Substitutions in an antibody Fv modelled against a HicB family antitoxin

The target was a bacterial type II toxin-antitoxin system HicB family antitoxin: MRYKYTAKYTKIPSGYMGQIIEWQEVITEGKSLRECRFLLEDALNEMILAYQQQGKTIPLNDEDIIETLSIEVA

The starting design was an antibody Fv, numbered sequentially along its heavy (H:) and light (L:) chains: VH: DVQLVESGGGLVQPGGSRKLSCAASGFTSRIHHMHWVRQAPEMGLEWVAYISHDGSDKYYGDTVKGRFTISRDNPKNTLFLQMTSLRSEDTAMYYCARNLSVSPGRFGGMAYWGQGTSVTVSS VL: NIMLTQSPSSLAVSAGERVTMSCKSTQSLFNKYFNLNLLAWYQQKPGQSPKLLIYWASFQASGVPDRFTGSGSGTDFTLTINSVQPEDLAVYYCHQSYDGFTFGGGTKLEIK

Predicted complex (target, then binder):
């Protein structure tokens, strides 16, 4: 089964923080964005498997559309 | 099935050296941070060392800093602890442990533990 | 260096009783970037390896019975066992990962 999630990455003093918007307890940090992404994907997979084993309801992606707008103010 | 197996313990003289190994198997994730934790006879737990998933970060407890070195061989899924200048107070059961991947790097709980390997430092 | 002080050092209770034990840190364990208290609780039964019970102060680890709950924030943390079972005989350790890694001295729980 394929699950879709939204990842948010935030620059922090030690590198980057990554968090799954739909599942806020799935959090990681990495020295680079690439490392943070890998660690976040691993954490997400481990959490899905743990919840399936316990019979817990897995948080799912909403139907929300998230978009970044770039605006220059004169 | 996930498994962590320590080896390399035994009797060693004060001032001696010993290298511990921890073999990891059965994990669905190949990206993991690792620890060594020890427990002297009839005593509490003491954290010894940490290594990040790619080996780029290493941290040591104050009581072992400068004498112990943590390392890993990722192709072989093996963790090591090189111990030198051993003292009687290093006598303990040594456990390897793996973090929860859900946690931010080094900040998570150690969800997976081996059964330990015993090191005795005695004349 | 962060020190963790656990109290009491030991206690004995009857099965079915509610147990609380304390872990106090010399400095706050709250990480503002993750909005988490970086404290964990471990159970070690006689002759066994430690087992993770609680992480981030209050999140229950996989396979841990619901009777185990963690609470607290900042410098003061509590592990609660709502209805103690005979198999809960163990030493309980708190652990911080805010700055370095430190275990508390442990609380030994005995069942009468």
């Amino acid at each position: 089964m394929r699950y879709k999630y939204t990842a948010k990455y935030t620059k922090i003093p030690s590198g980057y923080m990554g968090q799954i918007i739909e599942w806020q307890e799935v959090i990681t940090e990495g020295k680079s964005l690439r490392e943070c992404r890998f660690l976040l994907e691993d954490a997400l997979n481990e959490m899905i498997l743990a919840y399936q084993q316990q019979g817990k309801t897995i948080p799912l992606n909403d139907e929300d559309i998230i978009e970044t707008l770039s605006i220059e103010v004169a | 099935d996930v498994q962590l197996v320590e080896s390399g313990g035994g009797l060693v003289q004060p001032g001696g050296s010993r290298k511990l190994s921890c073999a990891a198997s059965g994990f669905t994730s190949r990206i993991h941070h690792m620890h060594w934790v020890r427990q002297a006879p009839e005593m509490g737990l003491e954290w010894v060392a940490y290594i990040s998933h790619d080996g780029s970060d290493k941290y040591y407890g104050d009581t072992v800093k400068g004498r112990f070195t943590i390392s890993r061989d990722n192709p072989k899924n093996t963790l090591f602890l090189q111990m030198t200048s051993l003292r009687s107070e290093d006598t303990a059961m040594y456990y390897c442990a793996r973090n929860l991947s859900v946690s931010p790097g080094r900040f998570g709980g150690m969800a997976y533990w081996g059964q330990g390997t015993s090191v005795t430092v005695s004349s | 260096n962060i020190m963790l002080t656990q109290s009491p050092s030991s206690l004995a209770v009857s099965a079915g009783e509610r147990v609380t034990m304390s872990c106090k840190s010399t400095q706050s364990l709250f990480n503002k970037y993750f909005n988490l208290n970086l404290l964990a609780w471990y159970q070690q039964k006689p002759g066994q390896s430690p087992k993770l019970l609680i992480y981030w102060a209050s999140f229950q680890a996989s396979g841990v019975p619901d009777r185990f709950t963690g609470s607290g924030s900042g410098t003061d943390f509590t592990l609660t066992i709502n209805s103690v079972q005979p198999e809960d005989l163990a030493v309980y350790y708190c652990h911080q990962s805010y700055d370095g890694f430190t275990f508390g001295g442990g609380t030994k729980l005995e069942i009468k």

All structures were computer models, and binding effects were predicted from their interfaces rather than measured.

The first variant combined H:His32→Lys with L:Tyr33→Asp. The histidine, in CDR-H1, had no stable contact, while the tyrosine, in CDR-L1, lay against target Ile12 and Pro13 (target residues carry no prefix). Predicted binding was essentially unchanged, and the starting design remained the parent sequence. The lysine formed a salt bridge with Asp42, and the aspartate touched only Ile12, so a gain and a loss may have cancelled.

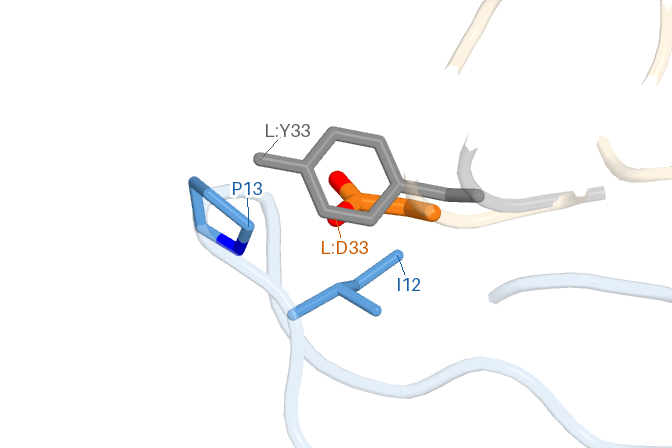
L:Tyr33→Asp is shown beside Ile12 and Pro13, with the old side chain gray, the new one orange and target residues blue. The close-ups each come from a single predicted structure, whose polar contacts are dashed; only those that persist from model to model count as bonds in the text.

H:Arg30→Ser was then paired with H:Pro104→Leu. The CDR-H1 arginine had only grazed Asp42, whereas the CDR-H3 proline rested on the strand residues Ile27 and Thr28. The predicted effect was negative, and the pair was dropped. The variant could not be placed reliably on the target. Losing the proline may have loosened the loop, but neither substitution was tested alone.

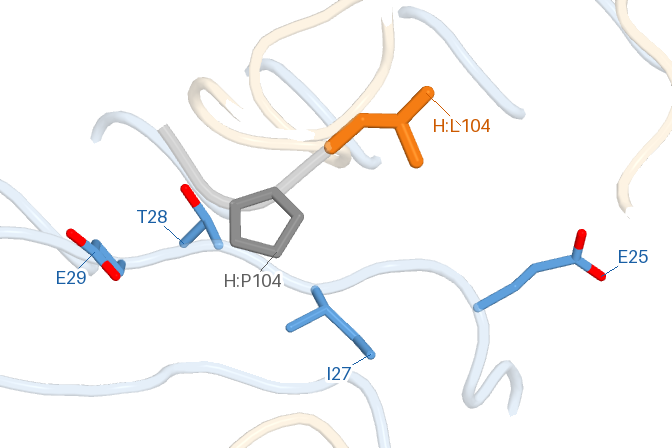
H:Pro104→Leu is overlaid on the parent's pose near Ile27 and Thr28.

Two CDR-H3 substitutions followed, H:Leu100→Tyr and H:Val102→Thr. The leucine had made marginal contact with Glu46, and the valine had packed against Val26 and Met47. This variant was predicted to bind about as well as the parent sequence, which was retained. The tyrosine reached Met47, but the threonine merely brushed Ile27, Leu39, Asp42 and Ala43, suggesting that hydrophobic contact had moved between positions without increasing.

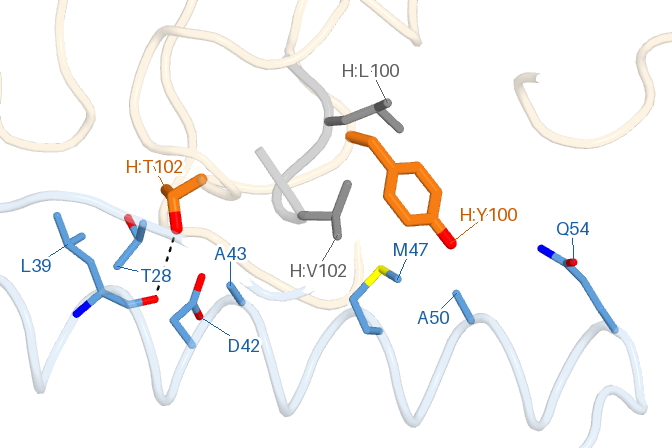
H:Val102→Thr and H:Leu100→Tyr appear near Leu39, Ala43 and Met47, with the parent overlaid on the variant's pose.

The next variant carried H:Ile31→Val, H:Phe107→Leu, L:Tyr33→Trp and L:Phe34→Asp. H:Ile31 had lain on the helical residues Phe38, Leu39 and Asp42, and H:Phe107 on Glu29. L:Tyr33 had covered Ile12 and Pro13, and L:Phe34 had spanned Ile12, Met17, Ile27 and Glu29. The variant was predicted to bind worse and was discarded. No dependable pose emerged, although an aspartate would plausibly be a poor match for a greasy patch bordered by Glu29.

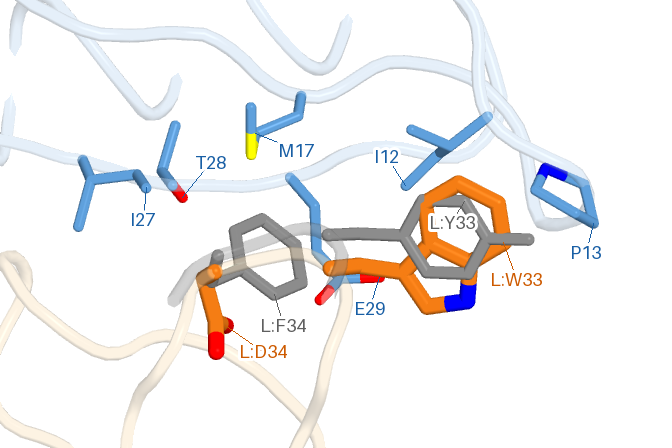
L:Phe34→Asp and L:Tyr33→Trp are shown with Ile12, Pro13, Met17, Ile27 and Glu29.

H:Asp57→Gln and L:Tyr33→Met replaced the CDR-H2 salt-bridge partner of Lys31 and the ring against Ile12 and Pro13. Their predicted effect was negative, so the parent sequence stood. The binding geometry was uncertain, but a neutral glutamine could not have preserved the charge pair, which may have contributed.

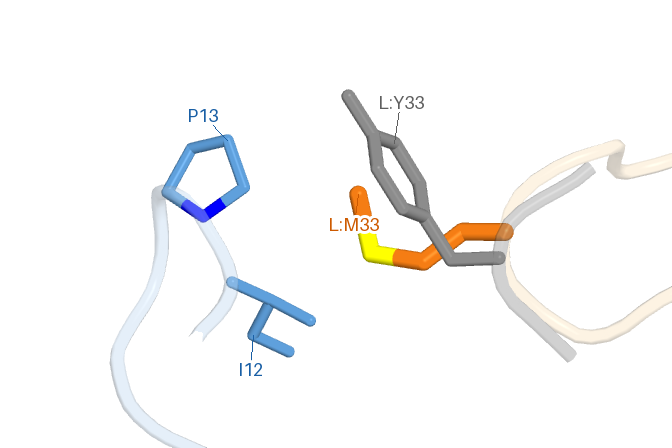
L:Tyr33→Met is shown next to Ile12 and Pro13.

Another variant joined H:Ser101→Glu to H:Pro104→Leu. The serine had hydrogen-bonded to Asp42 and Glu46 and nestled against Ala43 and Glu46, while the proline had contacted Ile27 and Thr28. Binding was predicted to be worse, and neither substitution was kept. Modelling gave no convincing pose. Repulsion between the glutamate and the acidic helix was a reasonable suspect, as was the proline replacement, now common to two unfavorable variants.

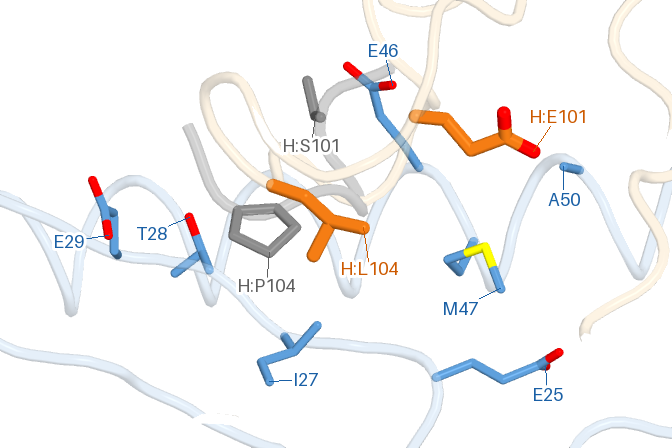
H:Ser101→Glu and H:Pro104→Leu are drawn with Ile27, Thr28, Glu46 and Met47.

H:His32→Lys was tried again, now with H:His53→Tyr in CDR-H2. H:His32 had lacked a steady partner, and H:His53 had hydrogen-bonded to Glu35 while lying against Glu35 and Leu39. The predicted effect was positive, and this variant became the parent sequence. The lysine bridged both Asp42 and Glu46, and the tyrosine preserved its predecessor's contacts. Elsewhere, H:Val102 gained packing with Glu25, and L:Tyr55 a hydrogen bond to it. A positive charge between carboxylates one helical turn apart probably helped, though the tyrosine's share could not be separated.

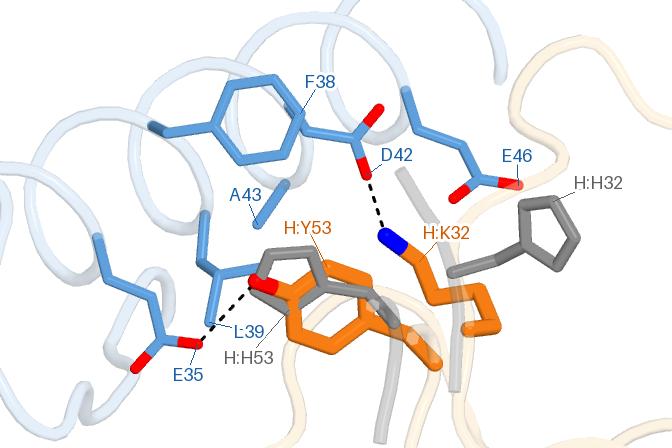
H:His53→Tyr and H:His32→Lys are shown with Glu35, Leu39, Asp42 and Glu46.

On this background came H:Val102→Thr and L:Ser62→Val. H:Val102 had touched Glu25, Val26 and Met47, and the CDR-L2 serine had hydrogen-bonded to Gln54. The predicted effect was neutral, and the pair was not adopted. L:Val62 settled against Ala50, Tyr51 and Gln54, but the threonine scarcely reached Ala43 and the L:Tyr55 hydrogen bond disappeared. Those losses may have offset the added packing.

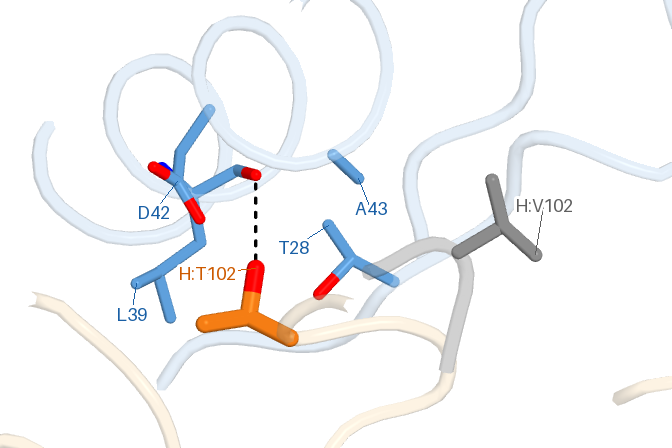
H:Val102→Thr appears near Thr28, Leu39, Asp42 and Ala43, with the parent overlaid on the variant's pose.

The following variant combined H:Ser101→Pro, H:Val102→Thr, L:Tyr33→Asp and L:Ser62→Val. In the parent sequence, H:Ser101 lay against Glu46 and H:Val102 against Glu25, Val26 and Met47, while L:Tyr33 met Ile12 and Pro13 and L:Ser62 bonded to Gln54. The variant was predicted to bind better, and all four substitutions were carried forward.

The proline packed against Glu46 and Met47. The threonine now hydrogen-bonded to the backbone of Glu25 and Ile27 while touching Glu25 and Met47. L:Val62 again met Ala50, Tyr51 and Gln54, L:Asp33 retained Ile12, and L:Phe34 and L:Leu36 gained contact with Ile12 and Ile27, respectively. Because the threonine had found no such bonds in two variants with H:Ser101, the proline may have shaped the loop to aim the hydroxyl at the target backbone.

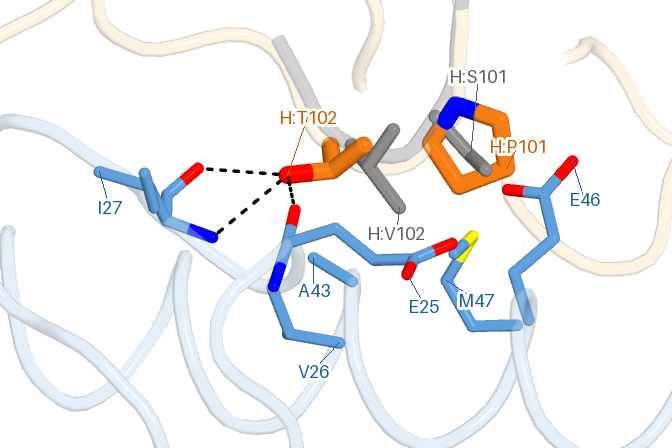
H:Val102→Thr and H:Ser101→Pro are shown among Glu25, Ile27, Glu46 and Met47.

H:Thr102→Val was next combined with L:Phe59→Arg. The threonine had supplied those backbone bonds, and the CDR-L2 phenylalanine had leaned on Glu25. The predicted effect was negative, leaving the parent sequence in place. The valine returned to Val26 and Met47, the arginine only skimmed Glu25 without forming a salt bridge, and L:Leu36 left Ile27. Valine resembles threonine in shape but lacks its hydroxyl, which probably explained part of the decline.

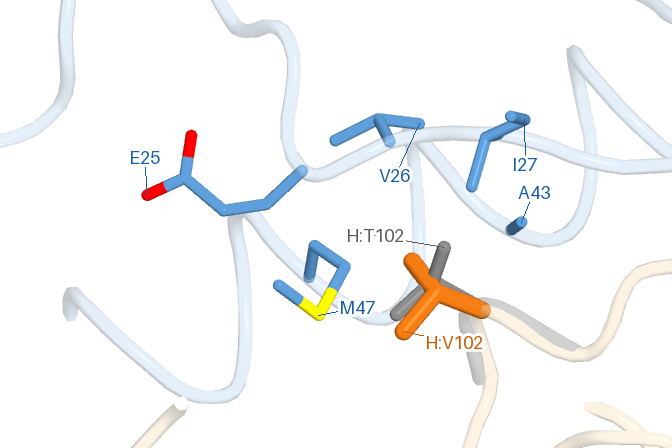
H:Thr102→Val is drawn beside Glu25, Val26, Ile27 and Met47.

H:Ser29→Phe and H:Gly105→Glu altered two hydrogen-bonding positions. The CDR-H1 serine had bonded to Asp42, and the backbone of the CDR-H3 glycine to Glu29. This variant was predicted to bind far worse and was rejected. The phenylalanine found no stable contact, and the new glutamate sat close to Glu29. The salt bridge from H:Asp57 to Lys31 and the packing of H:Thr28 on Leu49 also vanished, suggesting that repulsion, added bulk or both had disturbed the wider interface.

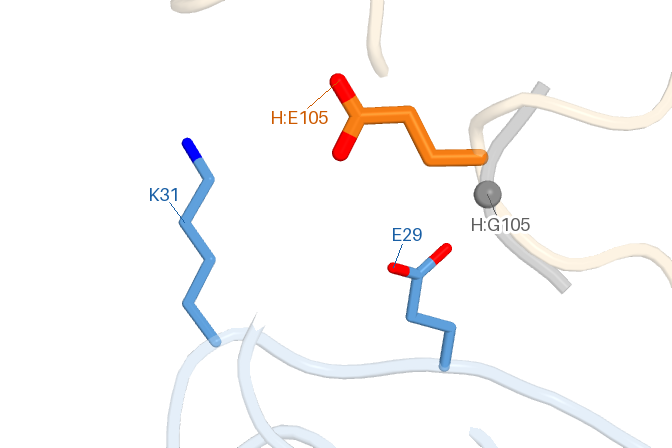
H:Gly105→Glu is shown with Glu29 and Lys31.

H:Leu100→Tyr and H:Ala111→Gly changed two CDR-H3 residues that had no persistent target contact. The variant was predicted to bind better and became the parent sequence. The tyrosine lay against Met47, H:Ile31 regained Leu39, and the glycine made no steady contact. Aromatic rings pack well with methionine, but this one had also reached Met47 in an earlier neutral variant. Any benefit from it may therefore have depended on the remodelled loop or on the glycine.

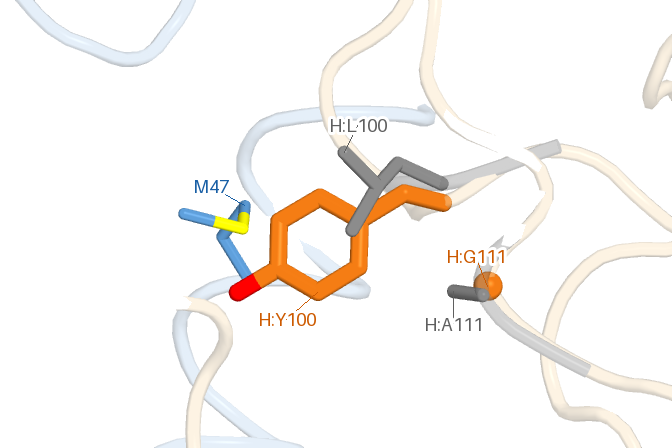
H:Leu100→Tyr and H:Ala111→Gly are shown with Met47.

In the next variant, H:Lys32→Tyr accompanied L:Val62→Ser. The lysine had paired with Asp42 and Glu46, and the valine had rested on Ala50, Tyr51 and Gln54. The predicted effect was strongly negative, and both were discarded. The tyrosine had no lasting partner, while the serine recovered its hydrogen bond to Gln54. H:Thr102 and H:Ser103 lost their bonds to the target backbone. Removal of the lysine's charge was a likely contributor, possibly compounded by the lost valine packing.

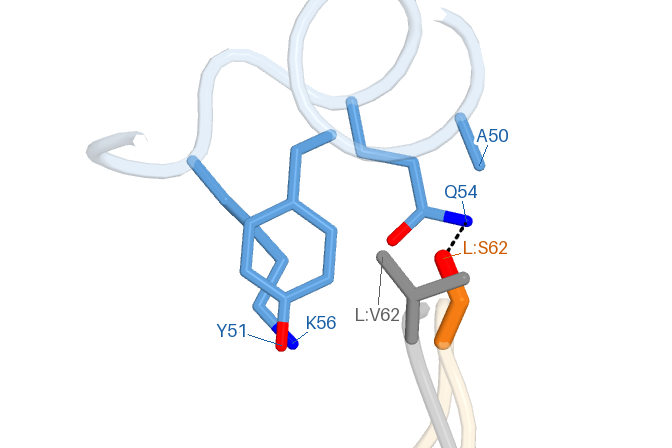
L:Val62→Ser is drawn near Ala50, Tyr51 and Gln54.

H:Arg98→Trp and H:Phe107→Leu were then made in CDR-H3. The arginine had formed a salt bridge with Glu46, whereas the phenylalanine by now hardly reached Glu29. Worse binding was predicted, and the parent sequence was kept. The tryptophan held no contact, and the leucine only grazed Ile27 and Thr28. Although H:Arg106 gained a salt bridge with Glu29, H:Thr102 and H:Ser103 lost their hydrogen bonds to Ile27. The result was again consistent with a need for positive charge near Glu46.

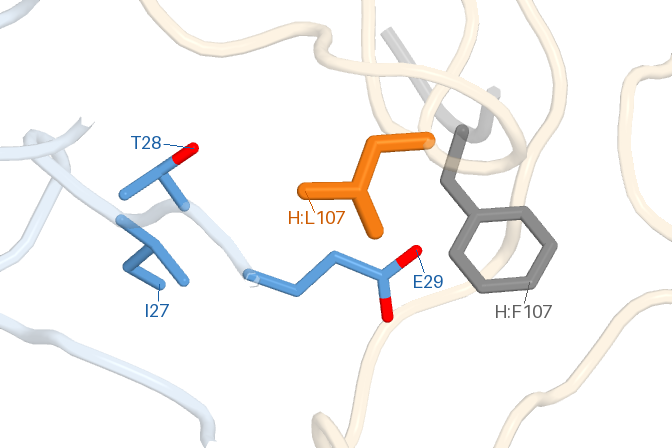
H:Phe107→Leu is shown alongside Ile27, Thr28 and Glu29.

H:Ser29→Asn was tested with L:Phe34→Lys. The serine had hydrogen-bonded to Asp42, and the phenylalanine had covered Ile12, Met17, Ile27 and Glu29. The pair had a negative predicted effect and was set aside. The asparagine did not engage the target. The lysine touched Met17 and formed a salt bridge with Glu29 but gave up both isoleucines, and L:Trp56 lost Glu25. The new charge pair apparently could not repay the lost packing and hydrogen bond.

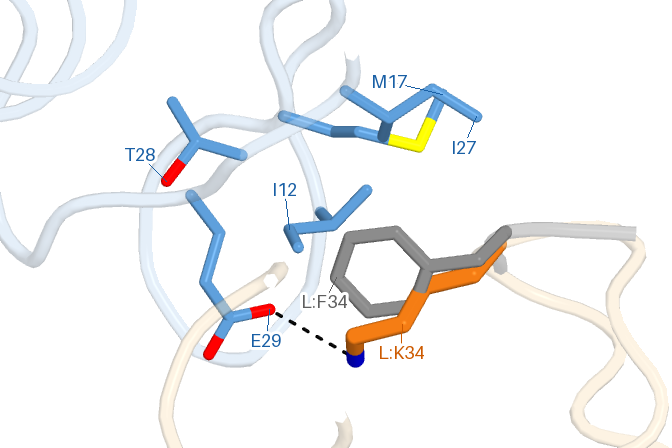
L:Phe34→Lys appears with Ile12, Met17, Ile27 and Glu29.

A further variant carried H:Thr28→Val, H:Tyr100→Arg, H:Ser103→Asp and H:Phe107→Met. The threonine had contacted Leu49 and the tyrosine Met47, while the serine shared a backbone hydrogen bond with Ile27 and the phenylalanine brushed Glu29. The variant was predicted to bind much worse and was not retained. The valine, aspartate and methionine reproduced the earlier contacts, but the arginine only skimmed Glu25 and Met47. L:Leu36 also lost Ile27, and L:Val62 lost Ala50. Removing the ring and bringing another carboxylate to an acidic surface may both have mattered, although the contacts did not fully explain so large a drop.

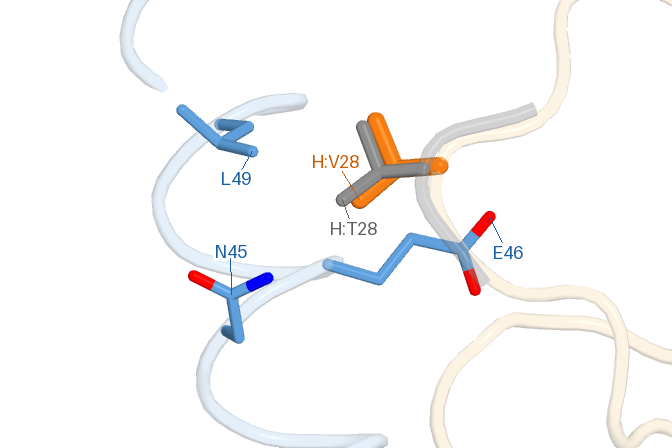
H:Thr28→Val is shown beside Asn45, Glu46 and Leu49.

The best design overall was the variant that introduced H:Leu100→Tyr and H:Ala111→Gly. It also carried H:His32→Lys, H:His53→Tyr, H:Ser101→Pro, H:Val102→Thr, L:Tyr33→Asp and L:Ser62→Val. Its interface was modelled with confidence, and it was predicted to bind far better than the starting design.

Its sequence was: VH: DVQLVESGGGLVQPGGSRKLSCAASGFTSRIKHMHWVRQAPEMGLEWVAYISYDGSDKYYGDTVKGRFTISRDNPKNTLFLQMTSLRSEDTAMYYCARNYPTSPGRFGGMGYWGQGTSVTVSS VL: NIMLTQSPSSLAVSAGERVTMSCKSTQSLFNKDFNLNLLAWYQQKPGQSPKLLIYWASFQAVGVPDRFTGSGSGTDFTLTINSVQPEDLAVYYCHQSYDGFTFGGGTKLEIK

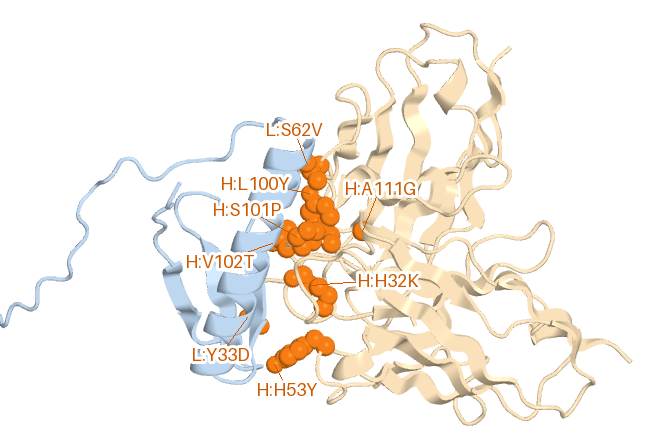
The whole complex is shown with the target pale blue, the binder pale orange and side chains differing from the start as orange spheres.

Taken together, the predictions favored a binder that met the target's acidic helix with positive charge, from H:Lys32 at Asp42 and Glu46 and from H:Arg98 at Glu46, with a small hydroxyl group at H:Ser29. Along the target strand they favored H:Pro101 and H:Thr102 together, with H:Thr102 and H:Ser103 bonding to the backbone and H:Pro104 packed alongside. Nonpolar patches were best served by aromatic or aliphatic side chains: H:Tyr100 on Met47, L:Phe34 across Ile12, Met17 and Ile27, H:Ile31 and H:Tyr53 at Leu39, and L:Val62 at Ala50 and Tyr51. The acidic H:Asp57 suited Lys31.

The predictions disfavored variants that placed new carboxylates near Glu29 or the acidic helix, exchanged the salt-bridging cations for aromatic rings, enlarged H:Ser29, or replaced H:Tyr100, L:Phe34 or L:Phe59 with charged residues. Because every variant changed several positions, these preferences were inferred from combinations of substitutions.